Interviewer: The target is the (+)RNA virus helicase C-terminal domain of polyprotein P1234, from Alphavirus salmon subtype 1.

Target sequence: NISRRCTHTLTAIVSNLNYEGRMKTTNPCKKPVLIDTTGSTKPDKEALVLTCFRGWVKDLKFLYPHNELMTAAASQGLTREKVYAVRCRVTTNPLYEPTSEHITVLLTRTNDELVWKTLPNDPLIPILSKPPKGDYSATMEDWEDEHNG

Starting minibinder: QKKTVKFNFDGKDKEYPLSDEPAEVFARMMGETFGKEAGERFLKLARDDASSEELGKYLIKAAKANGKTEDKARAQFFTYLMLRRAKADQNQ

In silico complex, binder last:
Amino acid sequence: NISRRCTHTLTAIVSNLNYEGRMKTTNPCKKPVLIDTTGSTKPDKEALVLTCFRGWVKDLKFLYPHNELMTAAASQGLTREKVYAVRCRVTTNPLYEPTSEHITVLLTRTNDELVWKTLPNDPLIPILSKPPKGDYSATMEDWEDEHNG
Amino acid sequence: QKKTVKFNFDGKDKEYPLSDEPAEVFARMMGETFGKEAGERFLKLARDDASSEELGKYLIKAAKANGKTEDKARAQFFTYLMLRRAKADQNQ
């Protein structure tokens, strides 16, 4: 499992949540995840705004009228430089557990910057704030070998 | 069982029980920030089943009347949406 797009920081997080530490990336970007629990940030105009919950789409269009906006499900296969993920639930609902497929999709859409807009009691905050240490790097030759061999 | 939601509002940490109604919690915060009349008007709109868009537009208007930006108002409206979602999740 080698990504060409996911940042090193997010690969470390996702690799340990769902890939037993085995996921690696050729993208060396180590930018930290930007966490917003106060509502003080807004997305840059080029940012893709994402949510796991379809019921929020209309409300988020009101909040961010100039941004491309979609659900995590609709975003599968896409990559953007800037992603602004809005967490719409803070409960232990299985769809919003740190290991859920929807959360994994949200965490892997950017190749550069992720802003995680949420409430202070979001269980992902400590995970995103302290990504696992270690080296999750791969070379392009490693990626080519996995896909061409 | 008893659950709370924690959030930061206007630089202050807040915690409210999920037994409280979201419109009442948010109207209280609006009253503290924009004046009592603004909070009371928001609550009336919410109780009269105003749409999220109508509530958000009123919040923007109230915020601008009190020297706050539209961006700040939108951030405050995010808080309302999160409280409303948290209450709905409790009832499932």

Designer: Every structure and binding outcome here is a computational prediction, with no assay behind it.

Interviewer: What verdict would you give p.Lys6Val + p.Gln76Asn in the binder?

Designer: Favourable; predicted binding goes up, and this becomes the current lead. On the binder's first strand, Lys6 only grazes target Leu119, Pro120 and Asn121, whereas Val6 rests against Pro120. A compact hydrophobic side chain plausibly suits that ring. Binder position 76 has no lasting contact either way, though its contribution isn't separated.

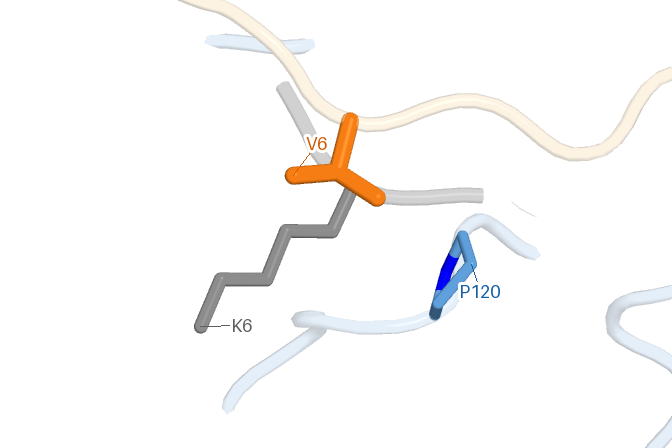
Binder p.Lys6Val beside target Pro120, with the old side chain gray, the new one orange and the target blue. These views use one predicted model apiece and draw its polar contacts as dashes; the text goes by what most predictions agree on, which may be fewer bonds.

Interviewer: Would p.Lys44Arg + p.Leu59Phe + p.Asn76Met help or hurt?

Designer: Probably hurt, by prediction, so the lead stays. These positions, in binder helices 2, 3 and 4, make no steady target contact before or after. Elsewhere, binder Leu81 and Met82 leave target Trp56 while other contacts form, but the cause is unclear.

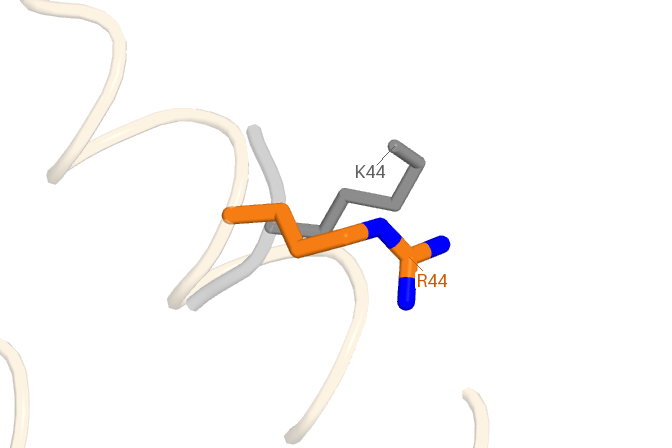
Binder p.Lys44Arg, with no target residue near enough to draw.

Interviewer: Verdict on p.Gly56Phe + p.Arg74Val + p.Met82Asp?

Designer: Strongly detrimental in the prediction, with no reliable placement of the binder. In the lead, Gly56 skims target Phe62, Arg74 hydrogen-bonds to that residue's backbone, and Met82 lies against target Trp56, Cys88, Val90 and Leu119. Burying aspartate's charge there could be costly, though any of these substitutions may contribute.

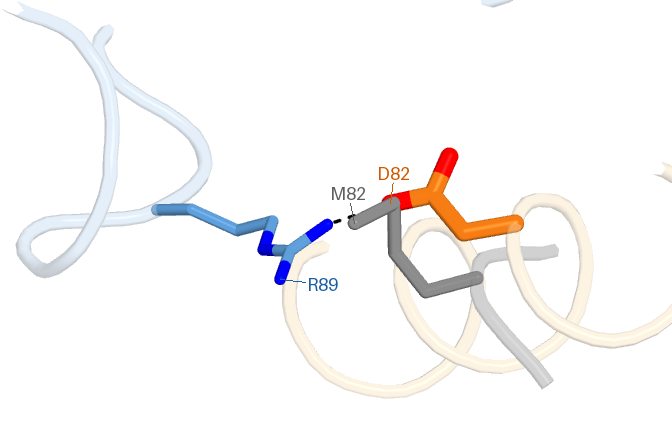
Binder p.Met82Asp with target Arg89, the old binder overlaid on the new pose.

Interviewer: Does p.Phe7Val + p.Met82Ser + p.Arg85Gln disrupt association?

Designer: No, predicted association is promoted, and all three carry forward. In binder helix 4, Gln85 keeps Arg85's contacts with target Phe53 and Arg89 and adds a hydrogen bond to Trp56. Removing a positive charge beside Arg89 may help. Binder Ser82 retains only target Leu119, and position 7 stays marginal, so not every substitution need be a gain.

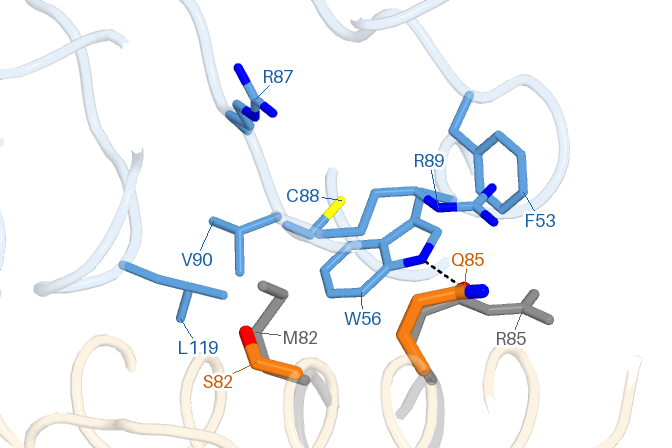
Binder p.Arg85Gln + p.Met82Ser among target residues including Phe53, Trp56, Arg89 and Leu119.

Interviewer: Before I put p.Leu59Phe + p.Arg84Met + p.Gln85Arg on the order sheet, does it hurt binding?

Designer: No, it's predicted to be essentially neutral, and the lead stays. Binder Met84 loses arginine's salt bridge to target Asp59, but the incoming Arg85 forms one, which may compensate. Binder position 59 still makes no stable contact.

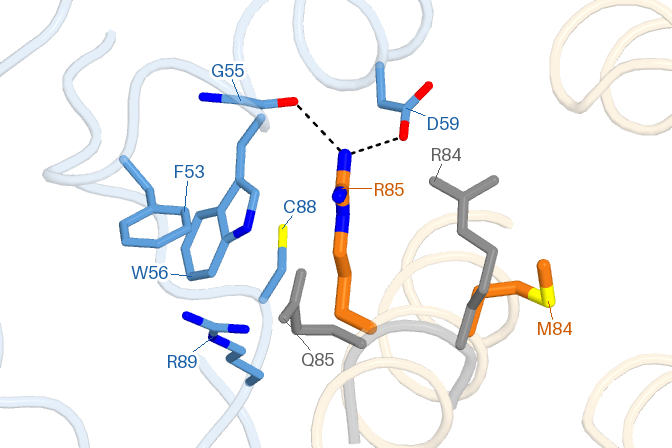
Binder p.Gln85Arg + p.Arg84Met near target Gly55, Trp56, Asp59 and Arg89.

Interviewer: What verdict would you give p.Lys57Ile + p.Ser82Tyr?

Designer: Favourable; computed binding rises, making this the current lead. Where binder Ser82 meets only target Leu119, Tyr82 also reaches Trp56, Arg87 and Thr118, and hydrogen-bonds to Arg87's backbone. A broad ring with a polar tip seems suited to that surface. Binder Ile57 keeps lysine's contact with target Phe62 and may share the credit.

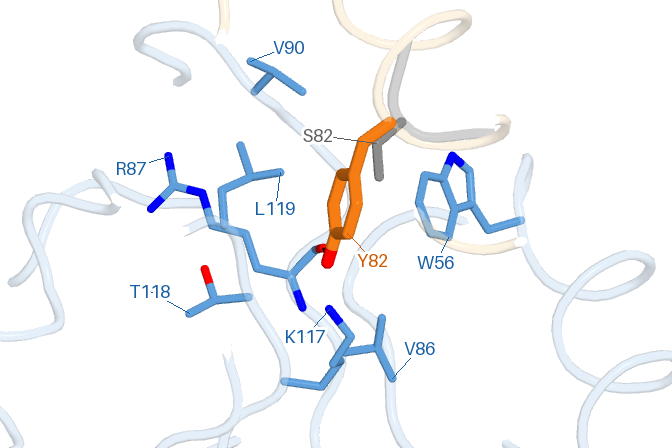
Binder p.Ser82Tyr with target Trp56, Arg87, Thr118 and Leu119.

Interviewer: Would p.Tyr82Ser + p.Gln90Tyr help or hurt?

Designer: Hurt badly, the prediction says. Binder Ser82 falls back to target Leu119 alone, and binder Phe78 loses target Trp56 and Leu60. Neither residue at binder position 90 engages the target, so the new tyrosine offers no apparent replacement.

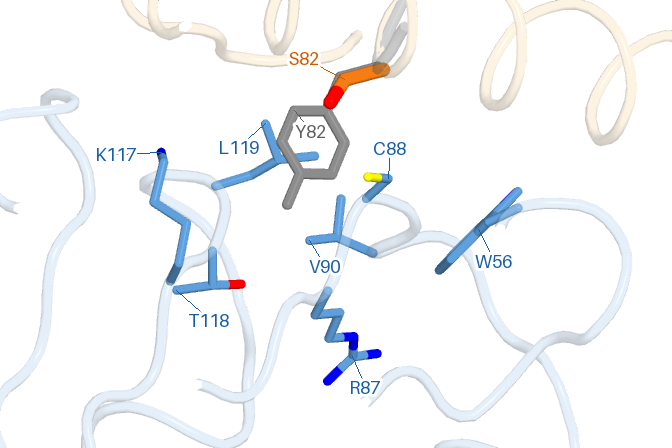
Binder p.Tyr82Ser near target Trp56, Arg87, Val90 and Leu119.

Interviewer: Verdict on p.Glu32Gln + p.Tyr82Ser?

Designer: Highly detrimental to modelled binding. Binder position 32, in helix 1, has no steady contact in either form, while Ser82 again gives up the ring's packing and hydrogen bond. Similar losses with different partners point to Tyr82 as important, although neither step isolates it.

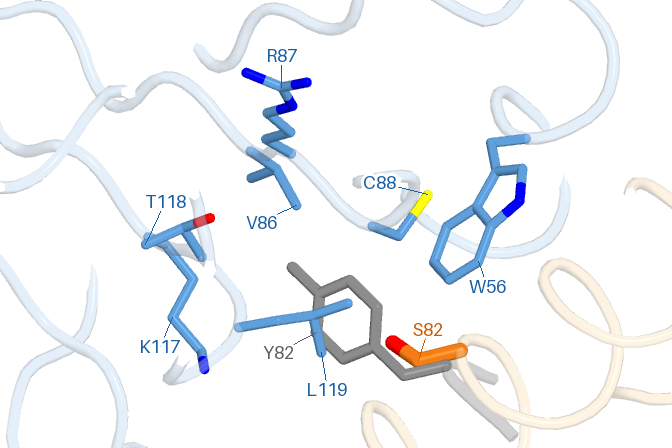
Binder p.Tyr82Ser beside target Trp56, Val86, Arg87 and Leu119.

Interviewer: Does p.Ser52Arg + p.Ile57Phe + p.Ala75Thr disrupt association?

Designer: Yes, predicted association is severely disrupted, and the binder's position becomes uncertain. The lead's Ser52 hydrogen-bonds to target Asp59, its Ile57 touches target Phe62, and its Ala75 sits against target Gly39. Each replacement is bigger, so crowding is possible, but I can't locate it.

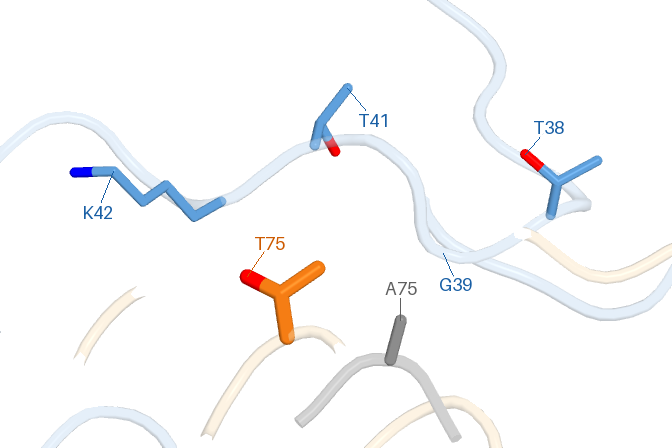
Binder p.Ala75Thr near target Thr38, Gly39, Thr41 and Lys42.

Interviewer: Before I order p.Arg74Ile + p.Ala86Phe, does it hurt binding?

Designer: Yes, predicted binding suffers. Binder Ile74 still touches target Leu63 but loses Tyr64 and the hydrogen bond to Leu63's backbone, which a hydrocarbon side chain cannot make. Binder Phe86 trades alanine's contact with target Val90 for Leu119. Either change could be responsible.

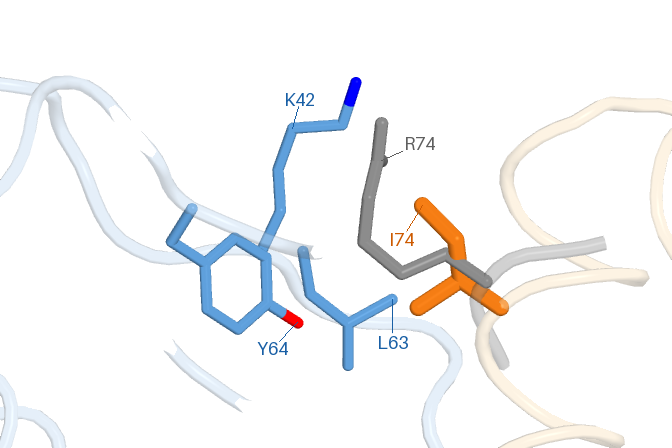
Binder p.Arg74Ile with target Lys42, Leu63 and Tyr64.

Interviewer: What verdict would you give p.Phe77Tyr + p.Tyr82Ser + p.Gln85Arg?

Designer: Unfavourable; computed binding drops steeply, leaving no trustworthy arrangement to inspect. The lead's Phe77 lies against target Phe62 and Leu63, where an added hydroxyl may fit poorly. The binder also loses its Tyr82 ring and regains a positive charge that could approach target Arg89.

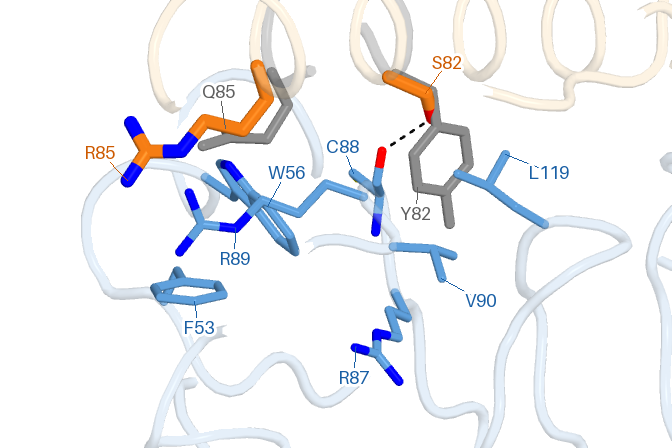
Binder p.Tyr82Ser + p.Gln85Arg near target Phe53, Trp56, Arg89 and Leu119.

Interviewer: Would p.Arg74Ile + p.Phe78Leu + p.Asp89Gln help or hurt?

Designer: Hurt greatly, by prediction, and the new contacts can't be assigned. The lead's Phe78 spans target Trp56, Leu60, Leu63, Tyr64 and Lys117, a patch leucine may underfill. The other substitutions remove binder Arg74's hydrogen-bonding group and the charge that pairs binder Asp89 with target Arg89.

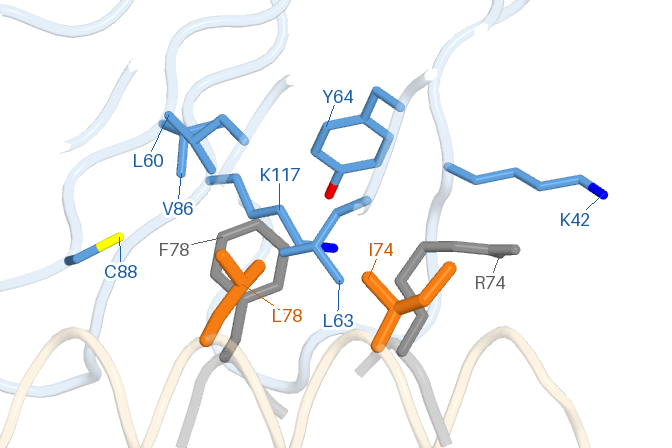
Binder p.Phe78Leu + p.Arg74Ile with target Leu60, Leu63, Tyr64 and Lys117.

Interviewer: Verdict on p.Gly56Pro + p.Phe77Ile?

Designer: Detrimental, as modelled. Binder Ile77 keeps target Leu63 but loses Phe62. Binder Pro56 engages that ring more than glycine does, yet proline may distort helix 3. Consistent with that, the helix's Ser52 and Glu53 lose target Asp59 and Phe62, respectively.

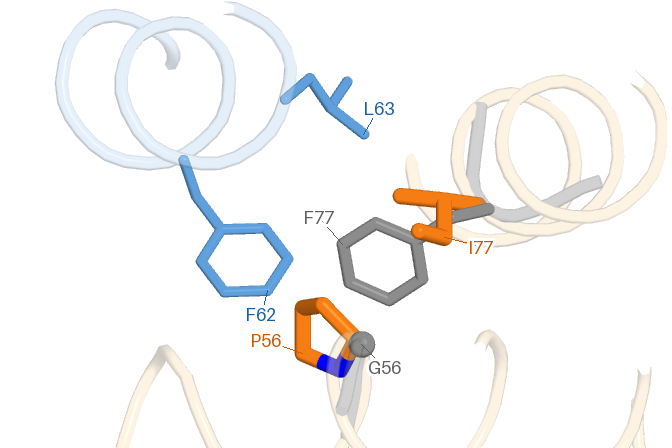
Binder p.Phe77Ile + p.Gly56Pro beside target Phe62 and Leu63.

Interviewer: Does p.Tyr82Glu + p.Arg84Asn + p.Gln85Leu disrupt association?

Designer: Yes, drastically in the prediction, and no dependable complex emerges. Glutamate puts a charge where the binder's ring meets a largely hydrophobic surface. Asparagine can't keep the salt bridge to target Asp59, nor leucine the hydrogen bond to target Trp56. All are plausible costs.

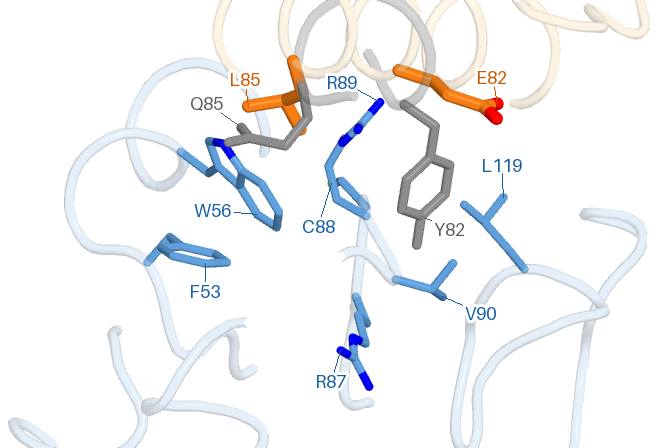
Binder p.Tyr82Glu + p.Gln85Leu near target Phe53, Trp56, Arg87 and Leu119.

Interviewer: Before p.Asn8Ser + p.Asp71Trp goes on the order sheet, does it hurt binding?

Designer: No, it's expected to be about neutral, so the lead stays. Binder position 8 touches target Thr38 either way. Binder Trp71 gives up aspartate's salt bridge with target Lys42, but spreads over target Ser40 through Pro43 and Tyr64, hydrogen-bonding to Ser40's backbone. The gains and loss may cancel.

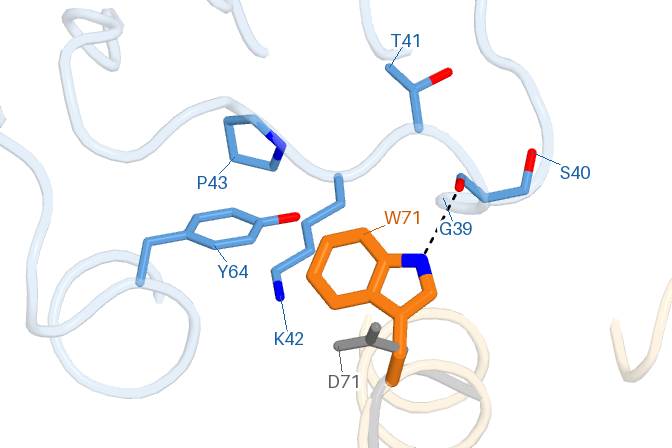
Binder p.Asp71Trp with target Ser40, Thr41, Lys42, Pro43 and Tyr64.

Interviewer: What verdict would you give p.Ser52Arg + p.Phe77Met + p.Gln85Ile?

Designer: Unfavourable; predicted binding falls sharply, without a credible bound position. Arginine may be too long to replace serine beside target Asp59, despite the opposite charges. Methionine offers target Phe62 no aromatic partner, and isoleucine can't reproduce glutamine's hydrogen bond to target Trp56. Their effects aren't separable.

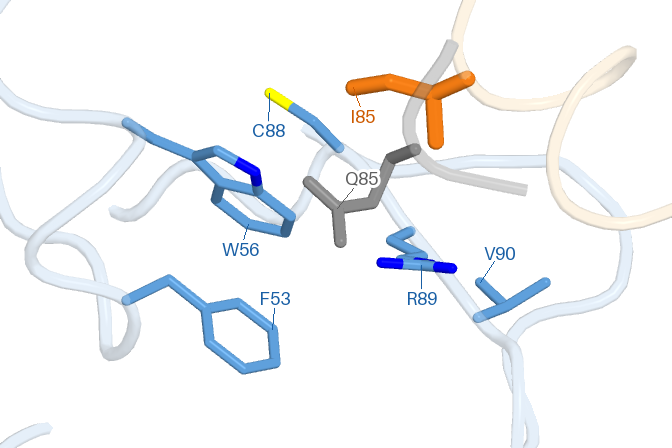
Binder p.Gln85Ile near target Phe53, Trp56, Cys88 and Val90.

Interviewer: Would p.Ile57Ala + p.Gln85Arg help or hurt?

Designer: Hurt, according to the prediction. Binder Ala57 scarcely reaches target Phe62, which isoleucine leans on. Binder Arg85 keeps target Phe53, loses Trp56, Cys88 and Val90, and sits near Arg89's positive charge. In the earlier neutral step it pairs with target Asp59, with binder Arg84 absent, so its effect may depend on its neighbours.

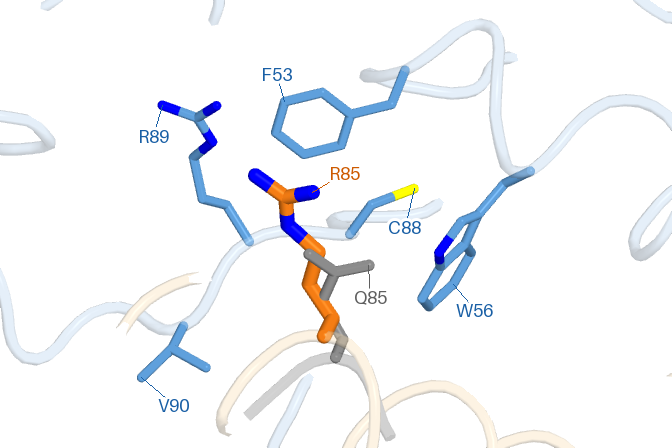
Binder p.Gln85Arg beside target Phe53, Trp56 and Arg89.

Interviewer: Verdict on p.Arg74Met + p.Asp89Tyr?

Designer: Very detrimental to computed binding, with the docking unresolved. In the lead, Arg74 hydrogen-bonds to target Leu63's backbone, while Asp89 pairs with target Arg89 and hydrogen-bonds to the backbone of target Val90 and Thr91. Replacing both may loosen the two ends of binder helix 4.

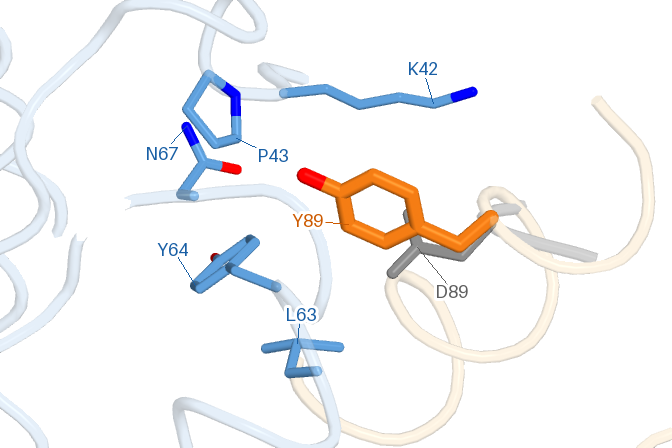
Binder p.Asp89Tyr with target Lys42, Pro43, Leu63, Tyr64 and Asn67, the old binder overlaid on the new pose.

Interviewer: Which design is best overall?

Designer: The lead from the sixth step, carrying p.Lys6Val + p.Phe7Val + p.Lys57Ile + p.Gln76Asn + p.Met82Tyr + p.Arg85Gln. It is predicted to bind far better than the start, with moderate confidence in its interface.

Its sequence: QKKTVVVNFDGKDKEYPLSDEPAEVFARMMGETFGKEAGERFLKLARDDASSEELGIYLIKAAKANGKTEDKARANFFTYLYLRQAKADQNQ

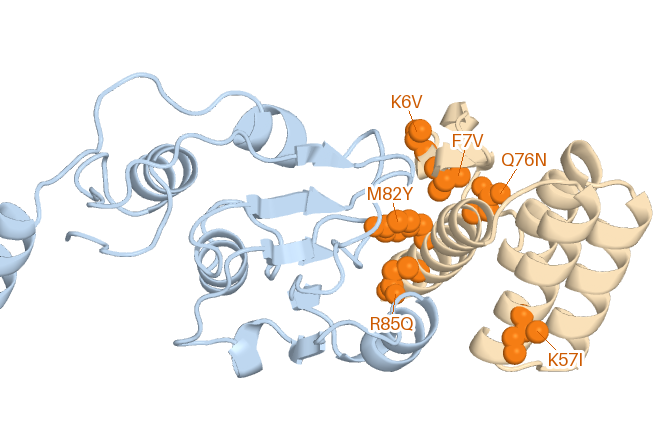
The whole final complex, with the target pale blue, the binder pale orange and side chains that differ from the start as orange spheres.

Interviewer: What does this target want from a binder?

Designer: The predictions favour an aromatic face on binder helix 4: Phe77 against target Phe62 and Leu63, Phe78 across the patch around target Trp56 and Leu60, and, with the best support, Tyr82 against target Trp56, Arg87 and Leu119. Binder Ile57 and Val6 add hydrophobic contacts with target Phe62 and Pro120.

Around that face, they favour matched polar groups: binder Ser52 and Arg84 for target Asp59, binder Arg74 for the target's backbone, neutral binder Gln85 for target Trp56, and acidic binder Asp89 for target Arg89. Binder position 71 appears more tolerant.

Because substitutions come in groups, these preferences remain inferences. The predictions argue against serine or an acid at binder position 82, replacing the phenylalanines at 77 and 78, hydrophobic residues at 74 or 85, arginine at 52, proline or bulk at 56, and positive charge beside target Arg89.